# Reshaping a nanobody against an archaeal PemK/MazF toxin

The surface this nanobody covers is a patch of β-strands and neighboring loops, together with the N-terminal tail, on an archaeal PemK/MazF family toxin from a type II toxin-antitoxin system. It mixes nonpolar side chains with several acidic ones. All structures and binding effects described here come from computation, and none has been measured.

Target sequence: MADEPAFERGHVIWHDGLFKTTARPWFVLSDDGHPFHGEEYLVAGVTTTQRPDAIELSETGWVVGGLPEPSYVSPWFVTTLKHADIDQGIGMVTDDLSATVCETVRTYLS

Starting nanobody: DVQLQASGGGSVQAGGSLRLSCVASQNLDRFFGMGWYRQVPGSQRERVALISVFGAKYAGSVEGRFTISRDNAKNSIYLQMNNLKPEDSAVYYCRAISWEVYWGQGTQVTVSS

The predicted pose of the binder on its target:
């Protein structure tokens, strides 16, 4: 899709994941500090499986949009996605929730 | 358990219009997003128009000519296709996303010169 705005930290987006077996929501970790912001994003996977250290996307954590089932960010499940491969946005979470997610990811890198 | 039924295809001369409809078997609020794709034999399905909480988005080749819309009361999305061109000829599929991907049956659009 041409000329769409860049996604921002705190967006939750849908990635088709080629052959549907890898399709899932992803949480956008990066912001305009990324050297290729608007073209590529650092993201963390979203699942319905509650695990230790996973971060719940609670009902009150959404500014716009949402997910119909209890959902969790897996802060250990980080990758890069290209803007062209992102199908569409699902929603955006609060700054506090974004900070919690990003801080947790950071603890796995230090 | 999700079913999508697309309709409204047909034959039309270049410059004409068609409106596609896609009726879901469930309330549209259950989906993360919905859209229309098209496929010419021998090619991959390509995105045409998508609609989500962030609004509508279009492929560059159809922008300004096609409009996607949503009617929650009828559990339906639509694709209004104006100023049709022969290159718009394809099978059009509607798609809905939840934790699964759901496809409708295709509806053929044929645009003649």
């Amino acid at each position: 899709m041409a000329d769409e705005p860049a996604f921002e930290r705190g967006h939750v987006i849908w990635h088709d994941g080629l052959f549907k077996t890898t399709a899932r929501p992803w949480f956008v970790l990066s912001d305009d500090g990324h050297p290729f912001h608007g073209e590529e994003y650092l993201v963390a996977g979203v699942t319905t499986t509650q695990r230790p250290d996973a971060i719940e996307l609670s009902e009150t954590g959404w500014v716009v949009g949402g997910l119909p089932e209890p959902s969790y960010v897996s802060p250990w499940f980080v990758t890069t996605l290209k803007h062209a491969d992102i199908d569409q946005g699902i929603g955006m979470v609060t700054d506090d929730l974004s900070a919690t997610v990003c801080e947790t990811v950071r603890t796995y890198l230090s | 358990d999700v079913q999508l039924q697309a309709s409204g295809g047909g034959s039309v001369q270049a410059g004409g219009s068609l409106r596609l409809s896609c009726v879901a078997s469930q309330n549209l609020d259950r989906f993360f997003g919905m859209g229309w794709y098209r496929q010419v034999p021998g090619s991959q399905r390509e995105r045409v128009a998508l609609i989500s909480v962030f609004g509508a988005k279009y492929a560059g080749s159809v922008e300004g000519r096609f409009t996607i819309s949503r009617d929650n009361a009828k559990n339906s999305i639509y694709l209004q296709m104006n100023n049709l061109k022969p290159e718009d000829s394809a099978v059009y599929y509607c798609r809905a996303i939840s934790w699964e991907v759901y496809w409708g049956q295709g509806t053929q659009v044929t645009v003649s010169s």

Numbering runs sequentially along each chain, without an antibody scheme. Residues belong to the nanobody unless marked as the target's.

At the start, Phe32 in CDR1, Phe54 in CDR2 and Trp99 in CDR3 each pack against several target residues. Lys57 pairs with target Glu4, Arg47 with target Asp87, and Arg95 with target Asp16 and Asp87. Each variant is built on, and compared with, the incumbent, meaning the best design so far.

## Gly33 to Ser and Tyr58 to Leu

Gly33 in CDR1 only grazes target Gln88, and Tyr58 in CDR2 brushes target Met1 and Ala2. The variant underperforms in silico. Ser33 hydrogen-bonds to target Gln88, but Leu58 finds no steady partner, and bonds from Tyr37 to target Asp87 and from the Ile51 backbone to target Gln88 disappear. The new bond may not repay those losses.

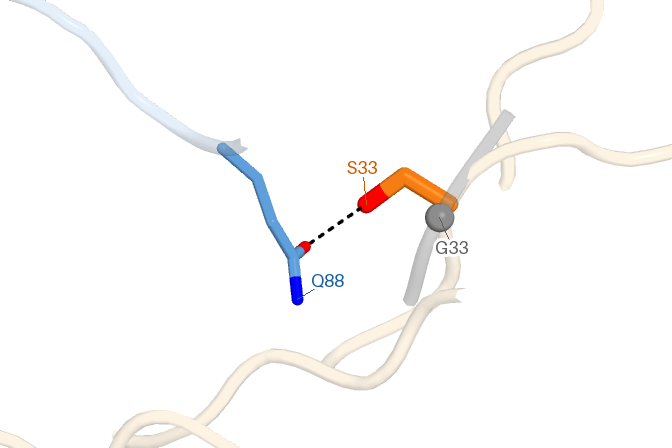
Gly33 to Ser beside target Gln88, with the old side chain gray, the new one orange and target residues blue. These views use one predicted model apiece and draw its polar contacts as dashes; the text counts only contacts that most of the models share.

## Phe54 to Tyr and Trp99 to Arg

Phe54 lies against target His11, Val64 and Gly89 through Gly91, while Trp99 covers target Pro25, Val46, Thr47, Thr48 and Leu67. Together the changes are predicted to be severely damaging, and no reliable binding geometry emerges. Both add polarity at largely nonpolar contacts, so either could be responsible.

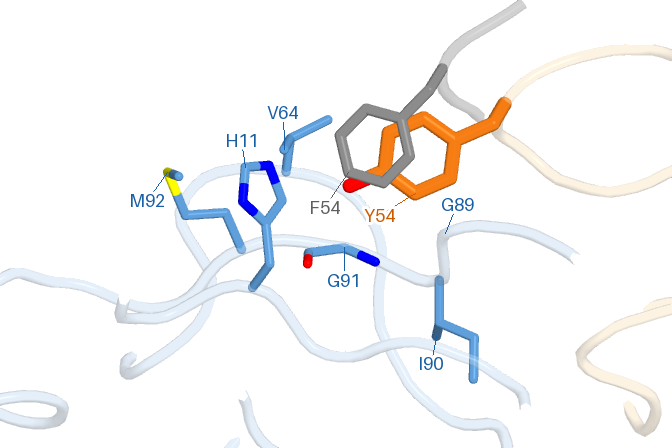
Phe54 to Tyr near target His11, Val64 and Gly89 through Met92.

## Lys57 to Arg and Tyr58 to Ser

In CDR2, Lys57 touches target Met1 and forms a salt bridge with target Glu4, whereas Tyr58 makes only glancing contact with the tail. This variant outperforms the starting design in silico and becomes the incumbent.

Arg57 keeps the salt bridge and reaches target Pro5, while Ser58 skims target Ala2. Framework Arg47 gains hydrogen bonds to the backbone of target Ala2 and Asp87, although Tyr37 and Ile51 lose theirs. The tail may fit better, but this comparison cannot divide the credit.

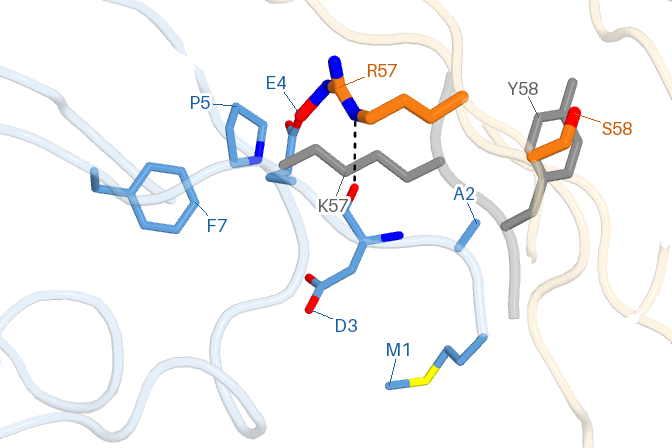
Lys57 to Arg and Tyr58 to Ser beside target Met1 through Pro5 and Phe7.

## Phe32 to Tyr and Ala59 to Phe

Phe32 nestles among target Trp14, Leu67, Pro68 and Ile90, and Ala59 in CDR2 meets target Met1 and Ala2. The pair is computed to be highly unfavorable, leaving the nanobody without a dependable placement. A buried hydroxyl at 32 or crowding at 59 could explain it.

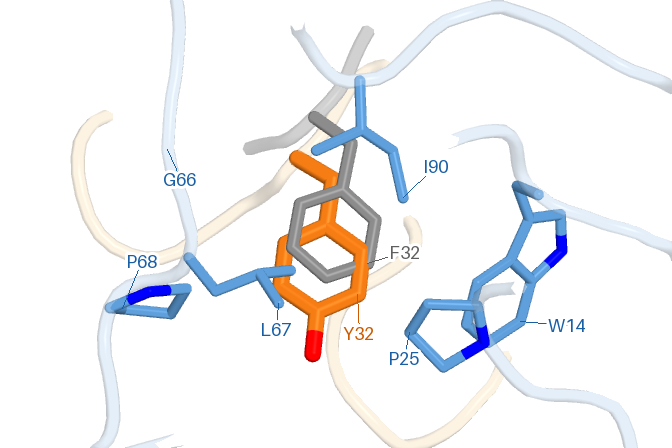
Phe32 to Tyr among target Trp14, Pro25, Leu67, Pro68 and Ile90.

## Arg57 to Lys

Arg57 pairs with target Glu4 and rests on target Pro5. Restoring lysine is predicted to diminish binding. Lys57 touches target Met1 but makes no salt bridge, and Arg47 loses its bond to target Ala2. With charge unchanged, this suggests that arginine's reach and broad guanidinium group matter, at least alongside Ser58.

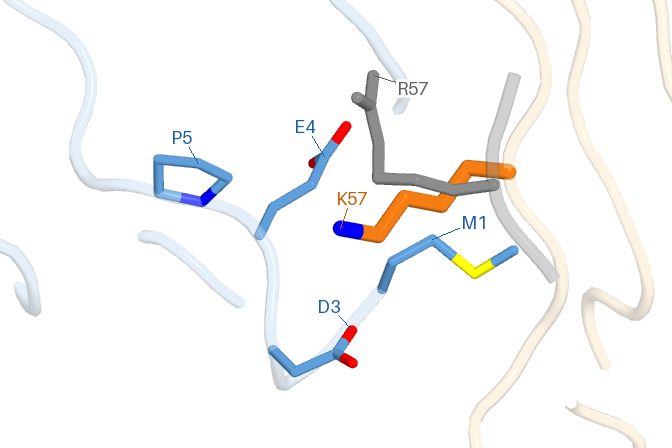
Arg57 to Lys near target Met1, Asp3, Glu4 and Pro5.

## Arg57 to Asn and Ala59 to Trp

Both residues face the target's tail, Arg57 at Glu4 and Pro5, and Ala59 at Met1 and Ala2. The combination is predicted to be deleterious. Asn57 makes no lasting contact, and the bond from Arg47 to target Ala2 goes. Trp59 packs against target Glu4 and hydrogen-bonds to it, apparently too little to replace the salt bridge.

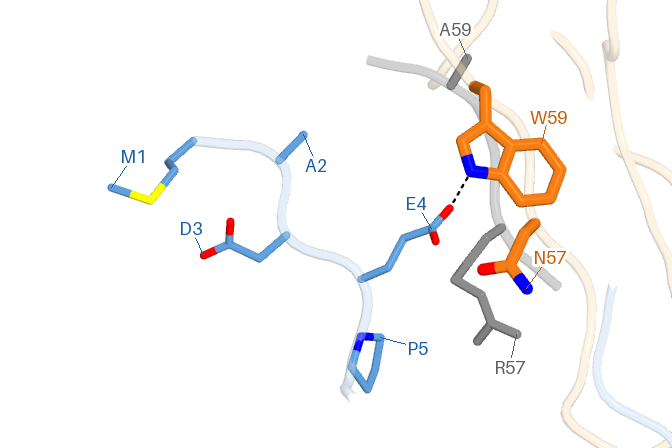
Arg57 to Asn and Ala59 to Trp along target Met1 through Pro5.

## Phe54 to Thr

In the incumbent, Phe54 contacts target Phe7, His11, Gly89 and Gly91. Threonine is predicted to diminish binding sharply, and the complex cannot be modelled with confidence. Glycines leave a strand's backbone exposed, and a flat ring probably covers it better than a short, branched side chain.

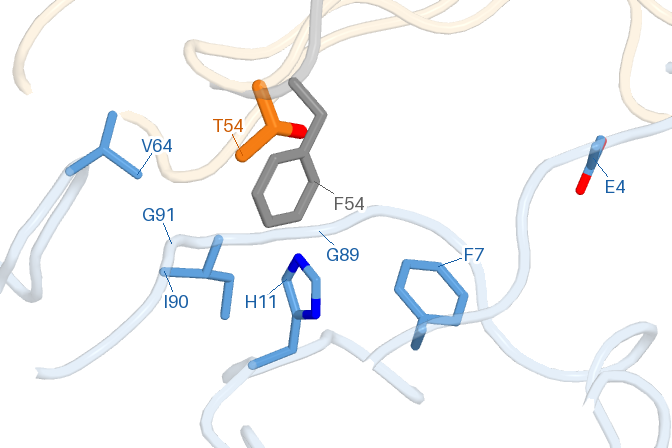
Phe54 to Thr near target Phe7, His11 and Gly89 through Gly91.

## Ser52 to Tyr and Ala59 to Tyr

Ser52 in CDR2 hydrogen-bonds to target Glu4, and Ala59 sits against target Met1 and Ala2. In silico, the variant underperforms by a wide margin and has no trustworthy docked arrangement. Two large rings replace small side chains, so crowding at either site is plausible.

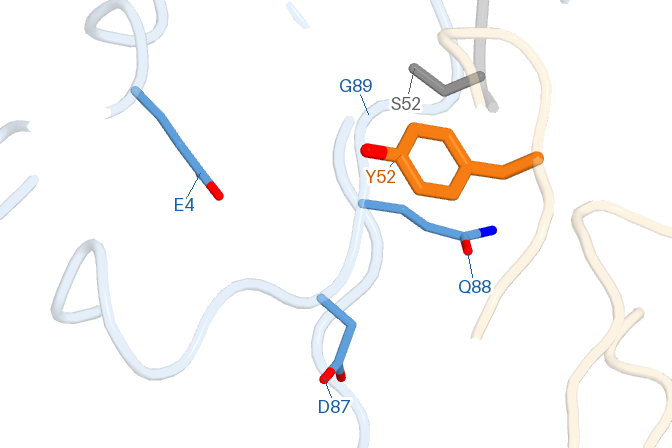
Ser52 to Tyr near target Glu4 and Asp87 through Gly89.

## Trp99 to Arg and Glu100 to Tyr

Within CDR3, Trp99 lies over target Pro25, Thr47, Thr48 and Pro68, while Glu100 scarcely reaches target Trp14. These changes are predicted to be strongly deleterious, with no convincing pose. Both variants containing Arg99 behave this way, hinting that the patch disfavors charge, though neither isolates that change.

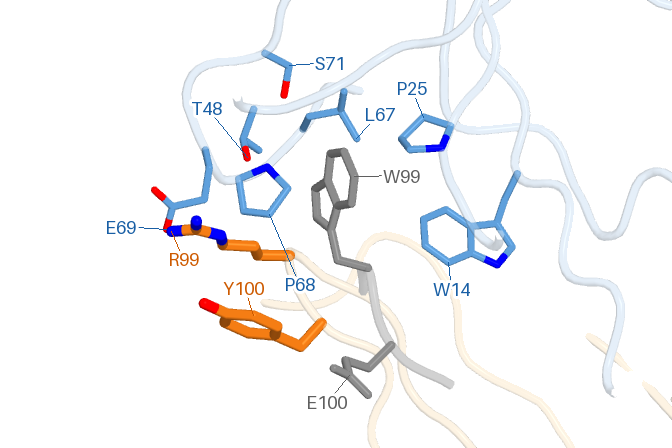
Trp99 to Arg and Glu100 to Tyr near target Trp14, Pro25, Thr48 and Pro68.

## Arg57 to Pro and Arg95 to Ser

Arg57 forms a salt bridge with target Glu4, and Arg95 in CDR3 forms two, with target Asp16 and Asp87. Replacing both is computed to be very unfavorable, and the nanobody's position becomes uncertain. Neither replacement can pair with an acid, and proline may also distort CDR2.

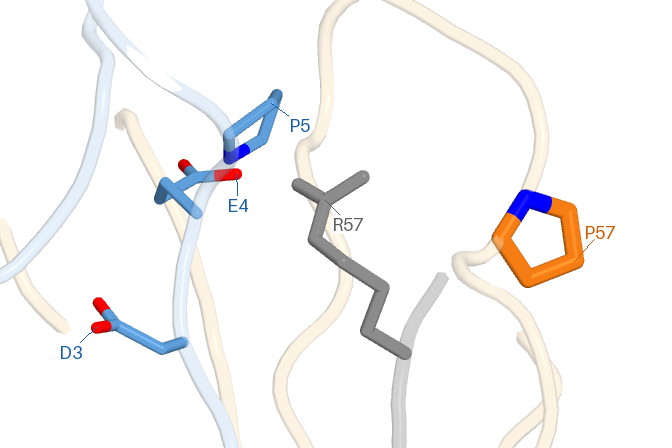
Arg57 to Pro near target Asp3, Glu4 and Pro5, with the variant laid onto the earlier design's pose.

## Ser58 to Arg and Trp99 to Phe

Ser58 lightly touches target Ala2, and Trp99 spans target Pro25, Thr47, Thr48 and Pro68. The variant underperforms the incumbent in silico. Arg58 makes a backbone hydrogen bond with target Ala2, while Phe99 keeps target Pro25 and Thr48 and trades the other two for target Leu67 and Glu69. Arg47 also loses two bonds to the target backbone. The smaller ring may fit less well, but the mixed gains and losses leave the cause open.

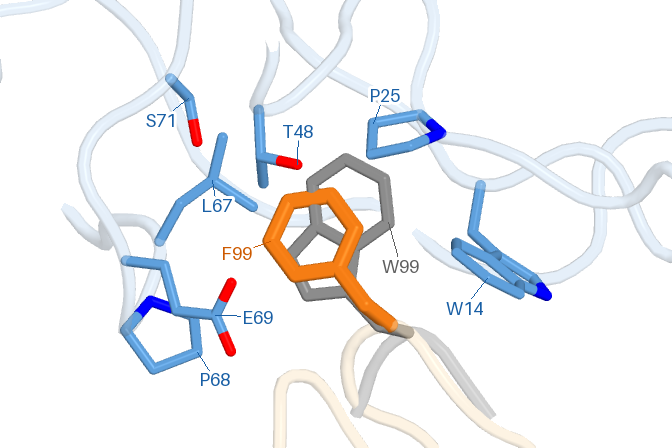
Trp99 to Phe near target Pro25, Thr48 and Leu67 through Glu69.

## Ser52 to Asp

Ser52 hydrogen-bonds to target Glu4. Aspartate here is predicted to boost binding, and this variant takes over as the incumbent, retaining Arg57 and Ser58.

Asp52 packs against target Gly89 and hydrogen-bonds to its backbone. A carboxylate is a good acceptor for a backbone NH, which may explain why an acid suits this spot on an acidic surface. Arg47 swaps its bond to target Ala2 for one to target Ile86, and Leu50 and Arg57 reach target Met1, while Arg95 loses target Asp87.

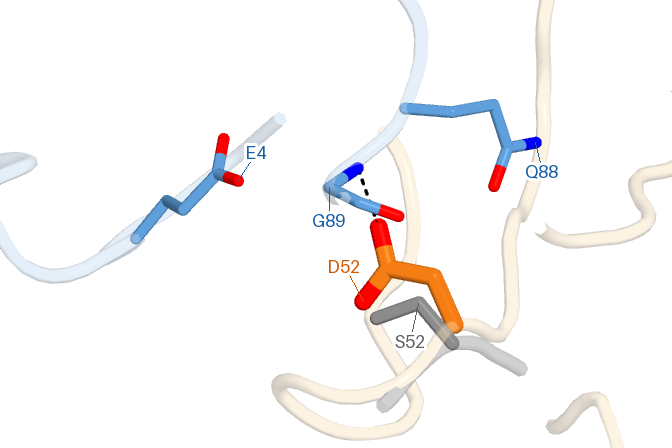
Ser52 to Asp near target Glu4, Gln88 and Gly89.

## Phe54 to Gln

Phe54 still packs against target Phe7, His11, Gly89 and Gly91. The change is predicted to be highly damaging. Gln54 retains only target Phe7, and although Val53 picks up both target glycines, a flexible polar side chain seems a poor substitute for the ring.

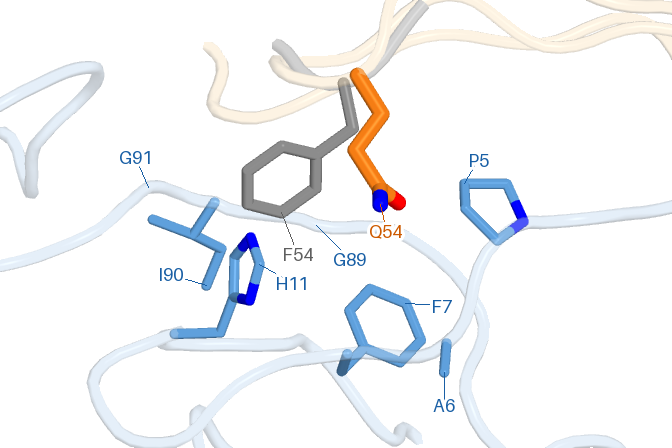
Phe54 to Gln near target Phe7, His11 and Gly89 through Gly91.

## Val101 to Lys

Val101 in CDR3 makes marginal contact with target Trp14 and Asp16. Lysine is predicted to diminish binding greatly. It only grazes target Asp16, while Arg47 loses its salt bridge to target Asp87, and Arg57 and Ser58 lose contacts with the tail. The local contacts do not explain so large an effect.

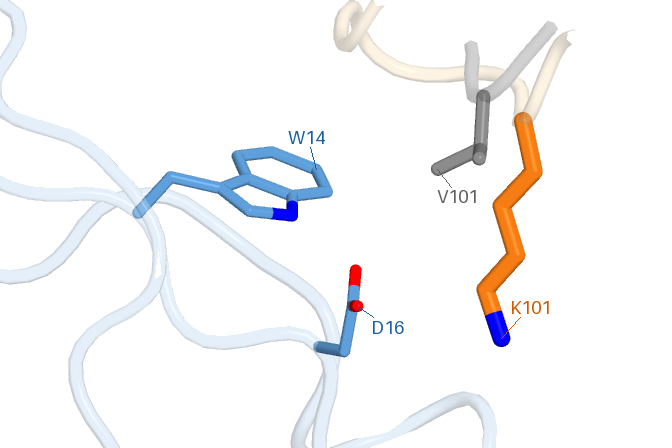
Val101 to Lys beside target Trp14 and Asp16.

## Val53 to Thr and Trp99 to Met

Val53 in CDR2 touches target Val64 and Ile90. Trp99 now covers target Trp14, Pro25, Thr47, Thr48, Leu67 and Pro68. The pair is computed to be unfavorable. Thr53 keeps its packing and adds a bond to the backbone of target Ile90, but Met99 holds only the two prolines. Lost coverage at 99 is the likelier cause.

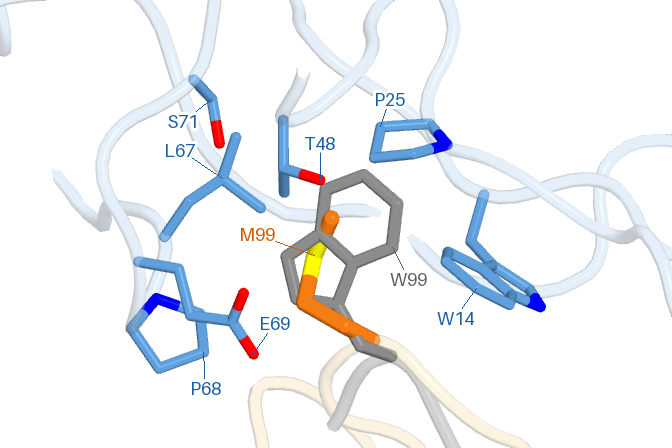
Trp99 to Met near target Trp14, Pro25, Thr48, Leu67 and Pro68.

## Asp52 to Arg

Asp52 rests on target Gly89 and bonds to its backbone. With arginine, the design underperforms heavily in silico and yields no credible complex. The longer side chain cannot accept that hydrogen bond and may not fit.

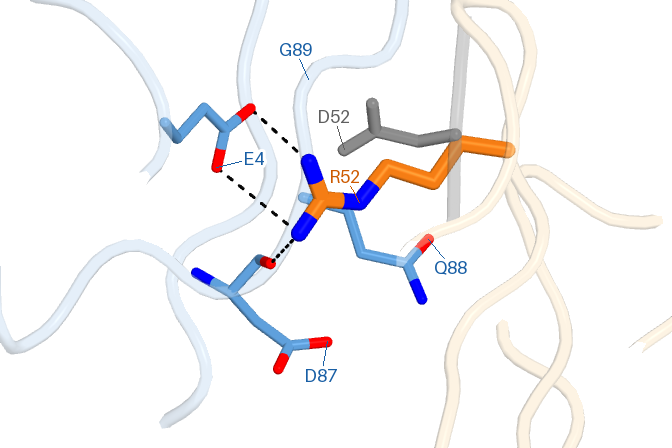
Asp52 to Arg near target Glu4 and Asp87 through Gly89.

## Leu50 to Val and Phe54 to Ser

Leu50 in CDR2 contacts target Met1, and Phe54 covers target Phe7, His11, Gly89 and Gly91. The variant is predicted to be deleterious. Ser54 merely brushes target Gly89, while Val50 and Asp52 engage target Gln88. Those additions might explain why the penalty is milder than with Thr54 or Gln54, although serine is not tested alone.

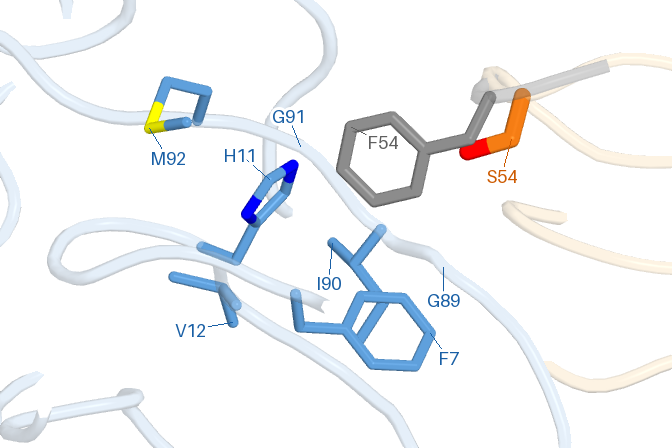
Phe54 to Ser near target Phe7, His11 and Gly89 through Met92.

## Leu50 to Lys

Leu50 packs against target Met1. The change is predicted to be neutral, so the incumbent stays. Lys50 keeps that contact, adds target Gln88 and forms a salt bridge with target Glu4, but Arg57 loses its own bridge to that acid. The two appear to trade roles with little net gain.

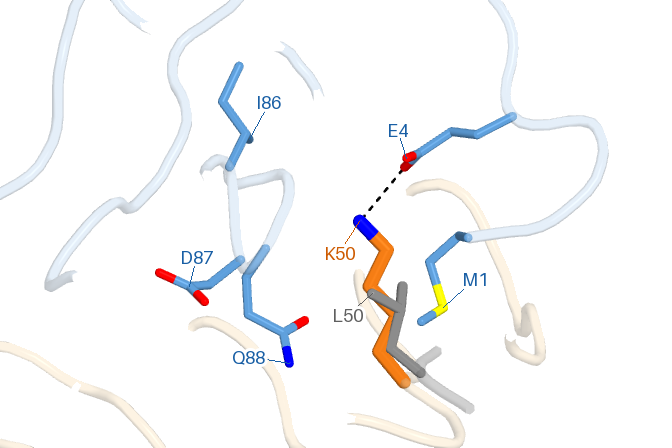
Leu50 to Lys near target Met1, Glu4 and Ile86 through Gln88.

## Asp52 to Lys

Asp52 hydrogen-bonds to the backbone of target Gly89. Lysine is computed to be strongly unfavorable, and no well-defined pose results. As with arginine, length and positive charge seem ill suited here, despite the acids nearby.

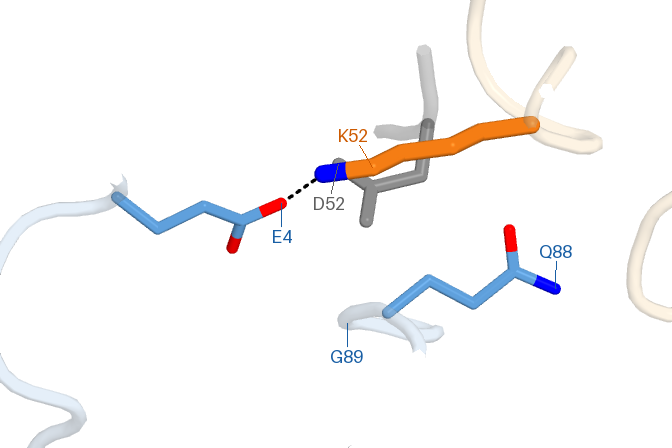
Asp52 to Lys near target Glu4, Gln88 and Gly89.

## The resulting design

The best design carries Ser52 to Asp, Lys57 to Arg and Tyr58 to Ser, all in CDR2. It far outperforms the starting nanobody in silico, and its interface is predicted with confidence.

Final nanobody: DVQLQASGGGSVQAGGSLRLSCVASQNLDRFFGMGWYRQVPGSQRERVALIDVFGARSAGSVEGRFTISRDNAKNSIYLQMNNLKPEDSAVYYCRAISWEVYWGQGTQVTVSS

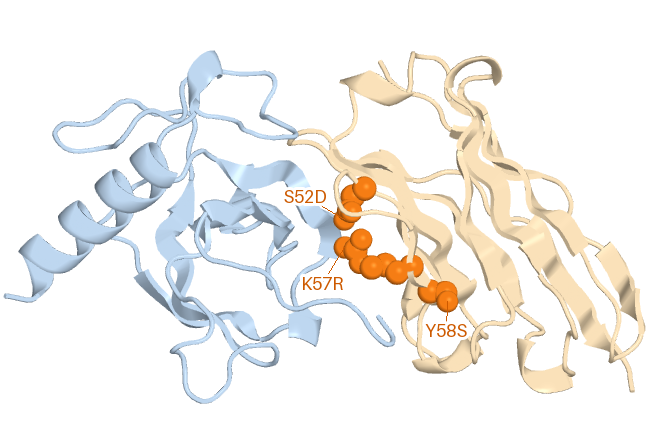
The whole final complex, with the target pale blue, the nanobody pale orange and side chains that differ from the start as orange spheres.

## What this target wants from a binder

The predictions favor broad aromatic contacts: Phe54 over target Phe7, His11, Gly89 and Gly91, and Trp99 across target Pro25 and the surrounding loops. Phe32 packs against target Trp14, Leu67, Pro68 and Ile90, supported by Val53 and Ile97. The evidence is firmest at 54, since 32 and 99 change only in combinations.

They also favor precisely placed polar groups: a short acceptor, Asp52, at the backbone of target Gly89, and Arg57 at target Glu4, with Ser58 bonding through its backbone to target Ala2. Arg47 and Arg95 complete the modelled interface by pairing with target Asp87 and Asp16, respectively.

The predictions argue against smaller or more polar residues at 54 and 99, long side chains at 52, and lysine at 101. Rings at 59 are suspect, though never tested alone. Position 50 tolerates lysine, but no change there or elsewhere suggests that simply adding positive charge near the target's acids improves predicted binding.